# Fitting an antibody to the strands and loops of a DUF4926 protein

The surface in question is a set of strands and neighboring loops on a bacterial DUF4926 domain-containing protein. Aromatic rings and other nonpolar side chains lie among glutamates and aspartates, and an antibody Fv covers them with loops from its heavy chain (HC) and light chain (LC).

Target sequence: MINQYDVVESLIDIPKENLYIGDKGTVVEDFDDNYCMVEFLQENSSIPKTVDPVPIMHKKNLKVVWKHNIKAIPK

Starting Fv: VH: EVQLVESGGGLVQPGGSLRLSCAASGFTFSENGMNWVRQAPGKGLEWVGQIRAKPLNSTTHYAESVKGRFTISRDDSKNSLYLQMNSLKTEDTAVYYCARLTSSKKNKESYWGQGTTVTVSS VL: DIVMTQTPLSLSVTPGQPASISCKSSQSLLNNDGHNLLNWVLQKPGQSPQRLIYEGSKRSSGVPDRFSGSGSGTDFTLKISRVEAEDVGVYYCMQSLRLYTFGQGTKLEIK

Modelled complex:
């Protein structure tokens, strides 16, 4: 259900990463049914908030808050 | 079928500038990050830089060896990737490849163009 | 910052015999969930590079099953179970955890 470029919300805390429940990020890479790479940014910033700038997350620990795939216009 | 075609290579003097282009087809260009990779004569592959997809605001990253001299840009309406090379050095002599290096659930494959040759020489 | 080191840098193999190429990274390429962001790329003579292996061990489409990738963390191996004449070229490992970095390459020749 989670796809590349979706905006997601963390459902878990990872204190070592400075990541907490409710933090939002954008899916940078969608690896498979279970895993993706997510960029969580500092509020109103382009700077990552997490220690790993693009942590790999299990999709079961994420909730979609915005779907990217809104009707691509055919060229 | 995915195609990547580089152009704009040539001979240039040290300190000069050159702009490379890459025409892309066969995939939704704006949804994919793109990379430049180069290969000096008789040497191995060296990553030059990337530009991320439009949903990631097309942000760029560069290898330290080219940072401040090279600029990667894209025109999603023309399915085109560019490399502006300034302050060229003899060490920049290489074949330059346009590449889609990422793999994902939708795009398990990487693709490379045929390359364009840049020669920096007096 | 991730340095990739390949051994050997050159390899001569009799057709039909196995070949093995080692790649070491200066940092672990293993994420917290067990994915290794390590790729193997082949550049055949006169051709553009092509990816053979992604995520340490997964073959790209059209890659023969005589190519296998293994290893985890910092130590990775590409094996060719029976080398064929078409396998000649330069093999690179490439990390994709933090941007991209290539190894030096391993030239495979037939003797």
């Amino acid at each position: 259900m989670i796809n590349q470029y979706d905006v997601v919300e963390s459902l878990i805390d990872i204190p070592k990463e400075n990541l907490y429940i409710g933090d939002k990020g954008t899916v940078v890479e969608d690896f498979d049914d279970n895993y993706c790479m997510v960029e969580f940014l500092q509020e109103n910033s382009s700077i990552p908030k997490t220690v790993d700038p693009v942590p790999i997350m299990h999709k079961k620990n994420l909730k979609v808050v915005w779907k990217h795939n809104i009707k691509a216009i055919p060229k | 079928e995915v195609q990547l075609v580089e152009s704009g290579g040539g001979l240039v003097q040290p300190g000069g500038s050159l702009r490379l282009s890459c025409a892309a087809s066969g995939f939704t260009f704006s949804e994919n990050g793109m990379n430049w990779v180069r290969q000096a004569p008789g040497k191995g592959l060296e990553w030059v830089g990337q530009i991320r997809a439009k949903p990631l605001n097309s942000t760029t990253h560069y290898a330290e060896s080219v940072k401040g001299r090279f600029t990667i840009s894209r025109d999603d309406s023309k399915n085109s990737l560019y490399l502006q090379m300034n302050s060229l050095k003899t060490e920049d002599t290489a074949v330059y490849y346009c590449a889609r290096l990422t793999s994902s659930k939708k795009n398990k494959e990487s693709y490379w163009g045929q390359g364009t040759t840049v020669t920096v020489s007096s | 910052d991730i340095v990739m080191t390949q051994t050997p840098l050159s390899l001569s193999v009799t057709p039909g015999q196995p070949a093995s190429i080692s790649c070491k990274s200066s940092q672990s390429l293993l994420n917290n969930d067990g994915h290794n962001l390590l790729n193997w790329v082949l550049q055949k003579p006169g051709q553009s590079p092509q990816r053979l292996i992604y995520e340490g061990s997964k073959r790209s489409s059209g890659v023969p099953d005589r190519f296998s990738g293994s290893g985890s963390g910092t130590d990775f191996t590409l094996k060719i179970s029976r080398v064929e004449a078409e396998d000649v070229g330069v093999y690179y490992c490439m990390q994709s955890l933090r941007l991209y970095t290539f190894g030096q390459g391993t030239k495979l020749e037939i003797k």

Every structure here is a computed model, and every verdict on binding is a prediction drawn from such models, with nothing measured. Numbering runs sequentially along each chain and follows no antibody scheme. Each step alters the incumbent, the best design so far, and is judged against it.

## The heavy chain at target Tyr5 and Glu29

Step 1. Should HC L56F be made, recognition of the target is predicted to deteriorate sharply. HC Leu56, in CDR-H2, rests against target Tyr5, Thr26 and Val28, all on strands. The phenylalanine variant cannot be placed reliably on the target, so its contacts are unknown. A rigid ring may be too bulky for a spot that suits leucine.

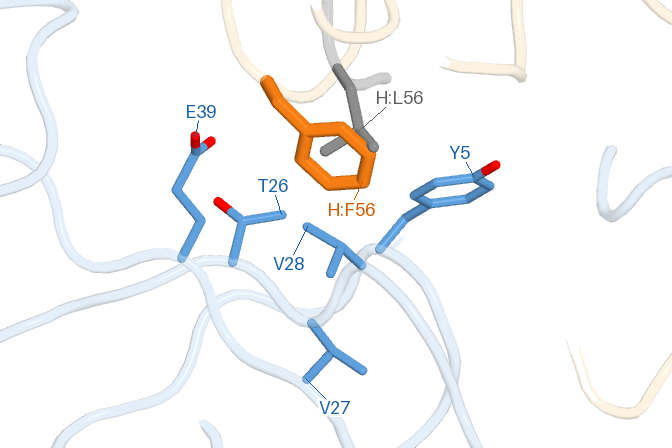
HC L56F beside target Tyr5, Thr26 and Val28, with the old side chain in gray, the new one in orange and target residues in blue. Here and below, any dashes link polar atoms that lie close in one sampled model; the description keeps to bonds found in a majority of the models.

Step 2. Introduce HC A53F with HC L56V and what you get is a steep decline in predicted binding. Both original CDR-H2 residues touch target Tyr5, and the variant yields no trustworthy arrangement of the complex. One change adds bulk while the other shortens a side chain, and this step alone cannot divide the blame.

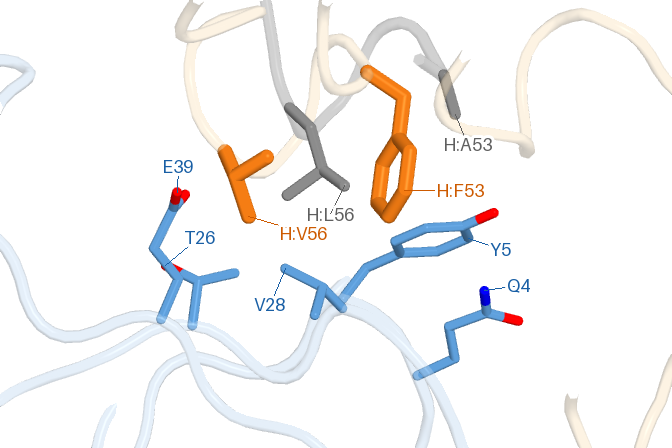
HC A53F and HC L56V near target Gln4, Tyr5, Thr26 and Val28.

Step 3. The HC E31I change severely compromises predicted affinity. HC Glu31, in CDR-H1, hydrogen-bonds to target Tyr5 through its backbone, and also lies against target His68 and hydrogen-bonds to it. The model is unsure where the isoleucine variant sits. A nonpolar side chain cannot accept a hydrogen bond, so losing the histidine's polar partner is a plausible cause.

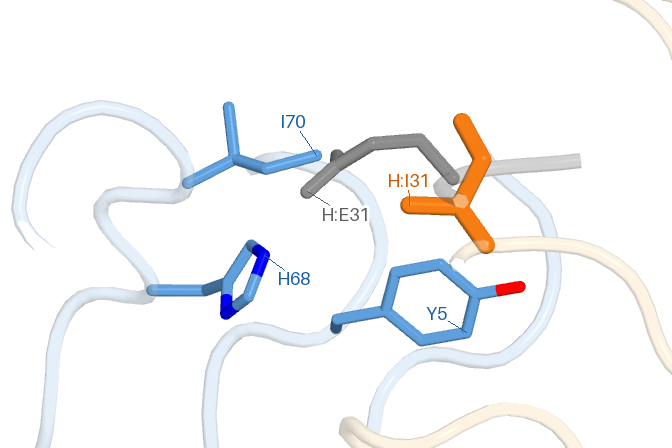
HC E31I with target Tyr5, His68 and Ile70.

Step 4. One would expect the HC S103I variant to bind about as tightly as the incumbent. The CDR-H3 serine only grazes target Glu29, and isoleucine does the same. Extra hydrocarbon apparently has little to offer that acid, and the change is not kept.

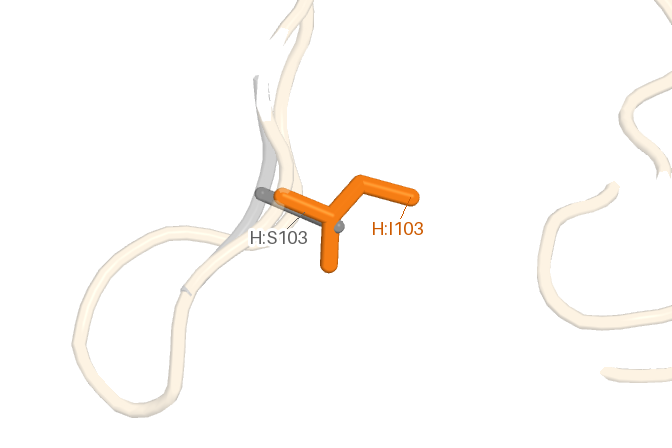
HC S103I, with no target residue near enough to be drawn.

Step 5. Should HC A53F be made alone, modelled recognition will fall off badly. The methyl group of HC Ala53 sits against target Tyr5, while phenylalanine leaves no dependable pose to inspect. The likely reading is that there is room for only a small side chain. This change could account for the loss in step 2, which leaves the effect of valine at HC position 56 unknown.

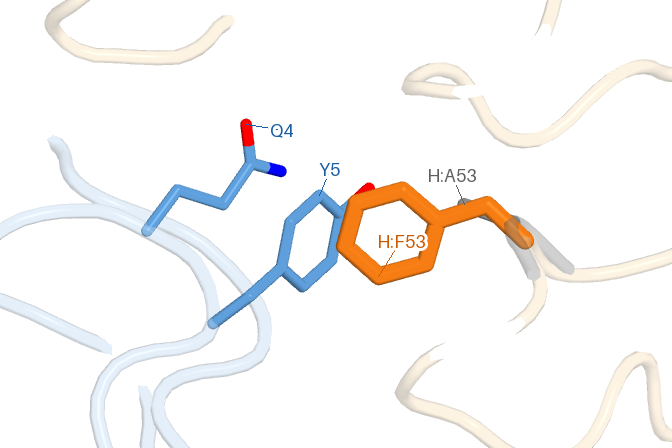
HC A53F, laid onto the earlier design's pose, beside target Gln4 and Tyr5.

## The light chain loops and the CDR-H2 proline

Step 6. Introduce LC G34R and what you get is an improvement in predicted binding. The CDR-L1 glycine has no lasting contact with the target, whereas arginine lies against target Tyr35. Its long stem and flat charged tip are both suited to an aromatic ring. Nearby, LC Asn32 gains a hydrogen bond to the backbone of target Ile56 and LC His35 meets target Phe31, suggesting that the whole loop settles more closely. This variant becomes the incumbent.

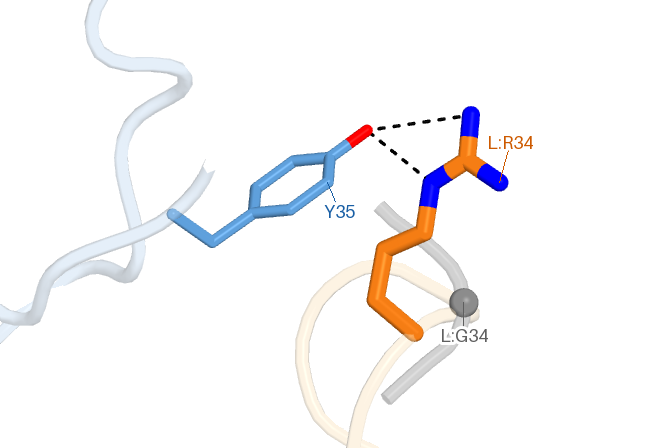
LC G34R next to target Tyr35.

Step 7. The LC R98N change greatly weakens computed affinity. LC Arg98, in CDR-L3, forms a salt bridge with Asp52 in a target loop. Asparagine is shorter and neutral, and it keeps no consistent hold on the target. The missing charge pair probably explains the drop, and the arginine stays.

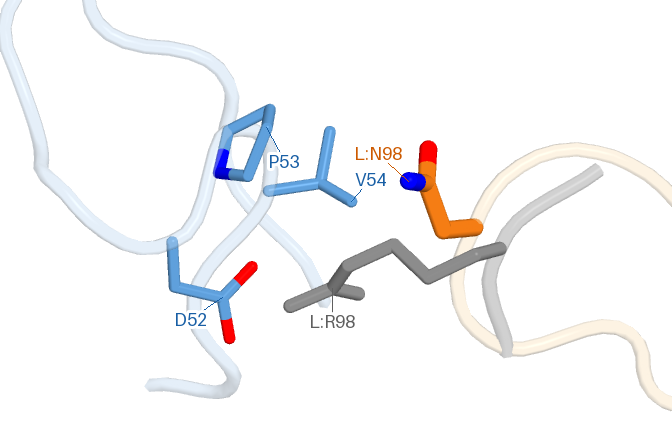
LC R98N with target Asp52, Pro53 and Val54.

Step 8. One would expect the HC P55A variant to bind more weakly than the incumbent. HC Pro55 touches both Tyr5 and His68 of the target, but alanine reaches only the tyrosine. Besides covering more surface, proline restricts the backbone, which may help hold CDR-H2 in shape.

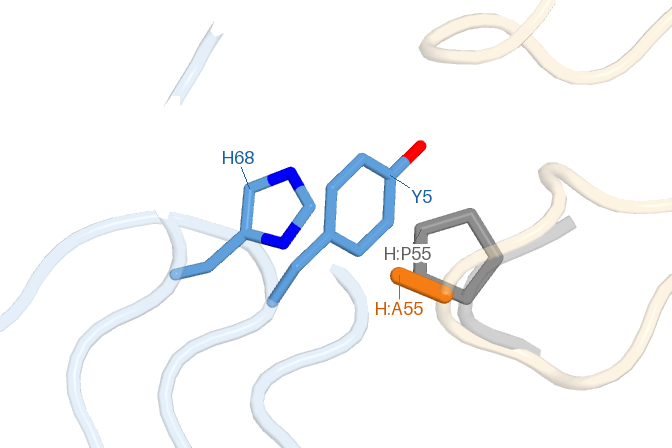
HC P55A beside target Tyr5 and His68.

## Around target Phe31 and the strand glutamates

Step 9. Should HC S103R and LC H35F be made together, recognition is predicted to improve greatly. Where serine only brushed target Glu29, HC Arg103 forms a salt bridge and a backbone hydrogen bond with it, and lies along target Glu29, Phe31 and Met37. LC Phe35 keeps the histidine's contacts with target Phe31 and Tyr35 and adds Ile56, as befits a more hydrophobic ring.

CDR-H3 also rearranges. HC Ser104 reaches target Phe31 and HC Lys106 reaches target Asp30 and Phe31, while HC Lys105 lets go of target Asp30 and Asp32. Neither change can take sole credit, and both pass into the new incumbent.

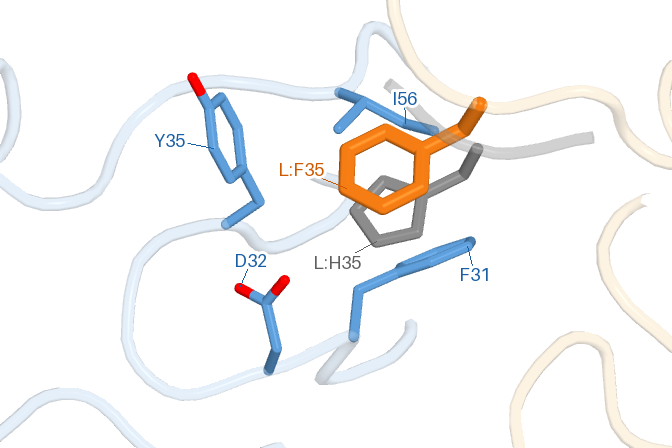
LC H35F among target Phe31, Asp32, Tyr35 and Ile56.

Step 10. Introduce HC R52G and what you get is a large decline in modelled binding. The CDR-H2 arginine forms a salt bridge with target Glu39, and glycine has no side chain to replace it. The effects spread: HC Arg103 no longer nestles against target Glu29 and Phe31, and LC Arg98 loses its bridge to target Asp52. New hydrogen bonds from HC Thr102 and Ser104 to target Glu29 do not compensate. HC Arg52 may therefore help position the entire Fv.

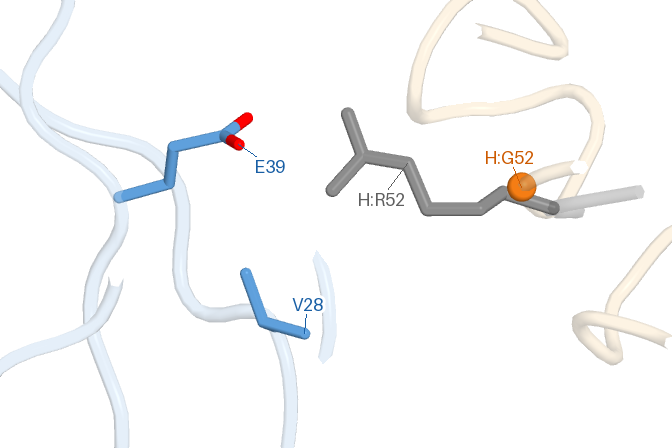
HC R52G with target Val28 and Glu39.

Step 11. Together, the HC T28I and HC R103K changes leave predicted affinity about where it is. In CDR-H1, isoleucine picks up a contact with target Ile73 that threonine lacks. HC Lys103 keeps the backbone hydrogen bond to target Glu29 and still touches Glu29 and Met37, but gives up the salt bridge and target Phe31. A gain may offset a loss, or both may matter little. Neither change is carried forward.

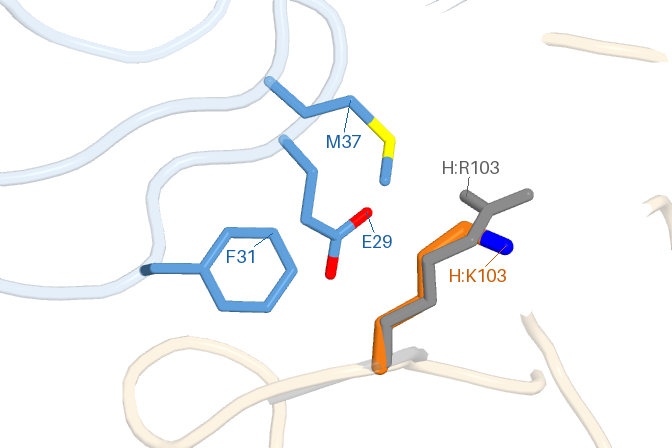
HC R103K beside target Glu29, Phe31 and Met37.

Step 12. One would expect the LC L37D variant to hold the target less tightly than the incumbent does. This CDR-L1 leucine presses against target Phe31, while aspartate makes no stable contact. A carboxylate is probably a poor match for a nonpolar ring flanked by acids. HC Lys106 also loses target Phe31, Asp32 and its salt bridge to Asp33, although HC Ser104 and Lys105 gain contacts with target Glu29 and Asp32, respectively.

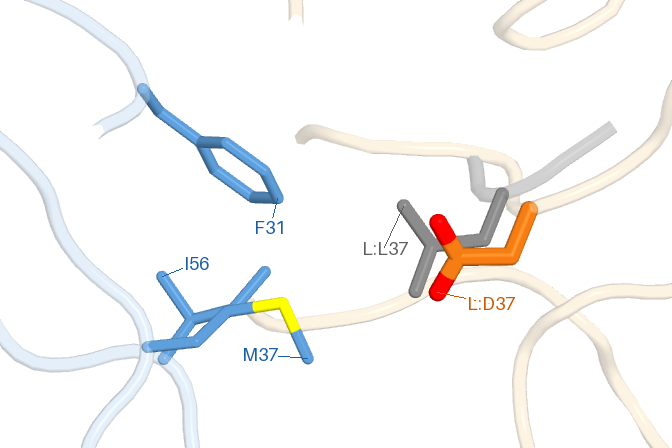
LC L37D near target Phe31, Met37 and Ile56.

## CDR-H3, CDR-H2 and CDR-L1

Step 13. Should HC K105G be made, recognition is expected to improve. In the incumbent, this CDR-H3 lysine no longer has a persistent target contact, and glycine has none either, so the contacts do not explain the gain. Glycine might let the loop bend more comfortably, but that is conjecture. The change joins the incumbent.

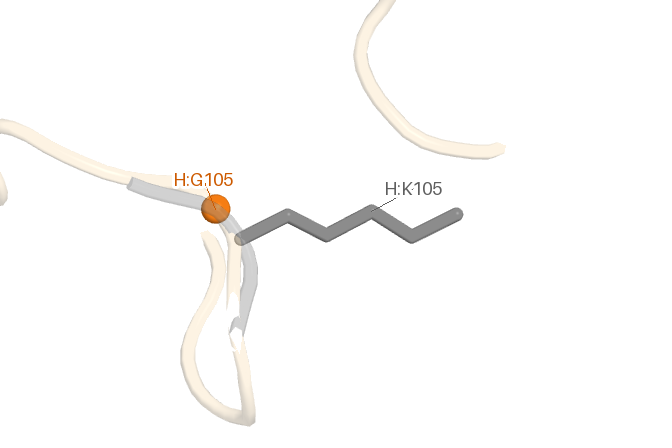
HC K105G, with no target residue within drawing range.

Step 14. Introduce HC P55L and what you get is a sharp fall in computed binding. Leucine retains the proline's contacts with target Tyr5 and His68 and even adds Trp66, yet across the interface LC Asn31 loses its hydrogen bond to the backbone of target Ile56. The local contacts do not account for so large a loss. Since both the smaller alanine and the larger leucine fare worse, proline's particular shape and stiffness seem to matter.

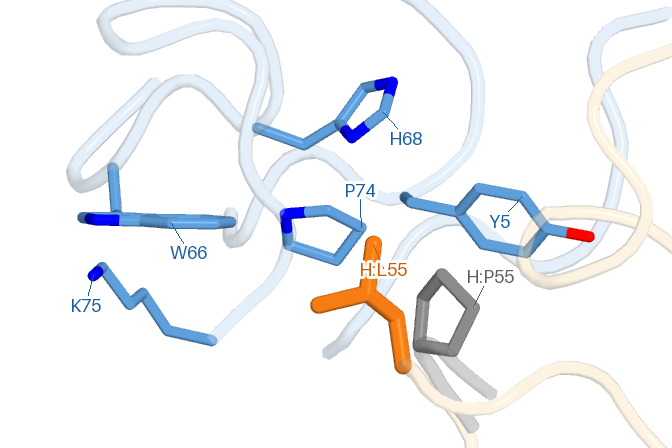
HC P55L with target Tyr5, Trp66 and His68.

Step 15. The pairing of HC R52K and HC S104Y heavily compromises predicted affinity. HC Lys52 still forms the salt bridge with target Glu39. HC Tyr104 keeps target Phe31 and adds Met37, but loses the serine's backbone hydrogen bond to target Glu29. HC Arg103 loses both its hydrogen bond and its salt bridge to that glutamate, and HC Lys108 its hydrogen bond to target Gln4.

New light chain contacts with target Val51, Val54 and Pro55 do not make up the difference. The bulky tyrosine may pry CDR-H3 out of position, though the lysine could share responsibility.

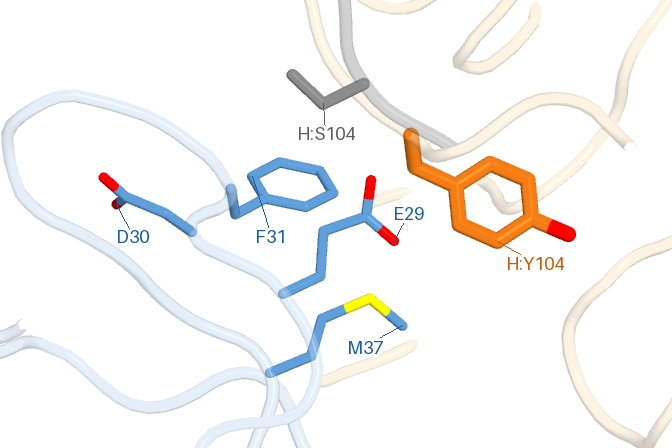
HC S104Y among target Glu29, Asp30, Phe31 and Met37.

Step 16. One would expect the LC N31M variant to bind more weakly than the incumbent. LC Asn31 touches target Ile56 and hydrogen-bonds both to its backbone and to target Asp52. Methionine preserves only the nonpolar contact. LC Asn32 also loses its bond to the target Ile56 backbone, and LC Glu55 slips off target Phe31. The small amide appears to help fasten CDR-L1 in place.

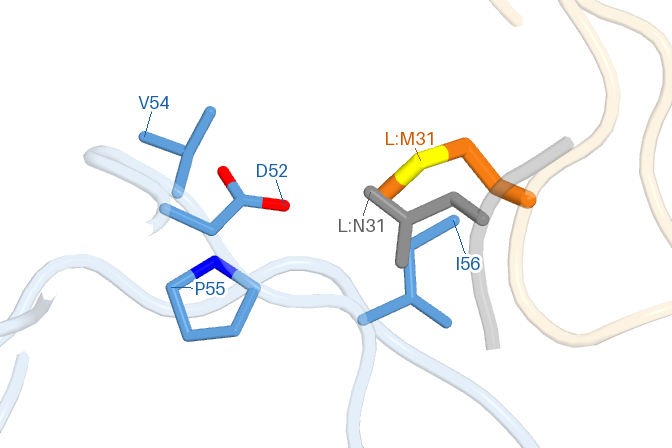
LC N31M beside target Asp52, Val54, Pro55 and Ile56.

Step 17. Should HC R52K and LC R34G be made together, predicted recognition will deteriorate severely. The lysine again pairs with target Glu39, while the glycine gives up target Tyr35, which LC Asp33 now touches. HC Arg103 and Ser104 each lose an interaction with target Glu29, and LC Asn31 loses its hydrogen bond to target Asp52. Undoing step 6 probably costs something. Lysine at HC position 52 now features in two large losses, hinting that charge alone cannot replace arginine, but it is never tested by itself.

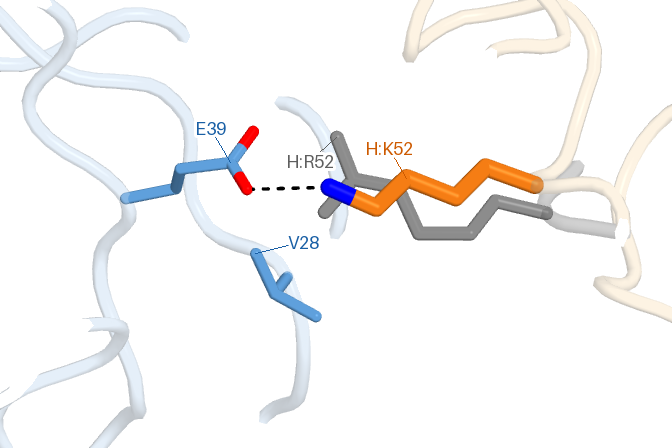
HC R52K with target Val28 and Glu39.

## The whole interface

The best design is the incumbent from step 13, carrying HC S103R, HC K105G, LC G34R and LC H35F. It is predicted to bind far better than the starting Fv, and its interface is modelled with confidence.

Final Fv: VH: EVQLVESGGGLVQPGGSLRLSCAASGFTFSENGMNWVRQAPGKGLEWVGQIRAKPLNSTTHYAESVKGRFTISRDDSKNSLYLQMNSLKTEDTAVYYCARLTRSGKNKESYWGQGTTVTVSS VL: DIVMTQTPLSLSVTPGQPASISCKSSQSLLNNDRFNLLNWVLQKPGQSPQRLIYEGSKRSSGVPDRFSGSGSGTDFTLKISRVEAEDVGVYYCMQSLRLYTFGQGTKLEIK

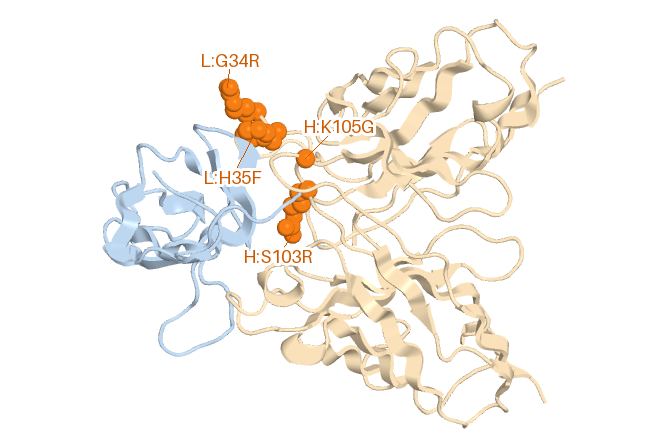
The final complex, with the target in pale blue, the binder in pale orange and the side chains that differ from the start as orange spheres.

The predictions favor positive charges that reach a specific acid: HC Arg52 at target Glu39, LC Arg98 at target Asp52 and HC Arg103 at target Glu29. Replacing either of the first two with a small neutral residue is very costly. HC position 103 seems more forgiving, since lysine holds its own there when accompanied by HC T28I. At HC position 105, where lysine ends up without a partner, glycine is preferred.

The two aromatic patches call for different treatment. Around target Phe31, Tyr35 and Ile56, the models favor generous coverage from LC Arg34, Phe35 and Leu37, although the phenylalanine's benefit is seen only together with HC Arg103. Around target Tyr5, they favor a close fit from the small HC Ala53, the rigid HC Pro55 and the aliphatic HC Leu56.

Polar contacts complete the interface, with HC Glu31 at target His68, LC Asn31 at target Asp52 and the Ile56 backbone, and the CDR-H3 backbone at target Glu29. The predictions argue against crowding CDR-H2 with larger side chains, putting an acid at LC position 37, or trading these hydrogen bonds for hydrophobic bulk.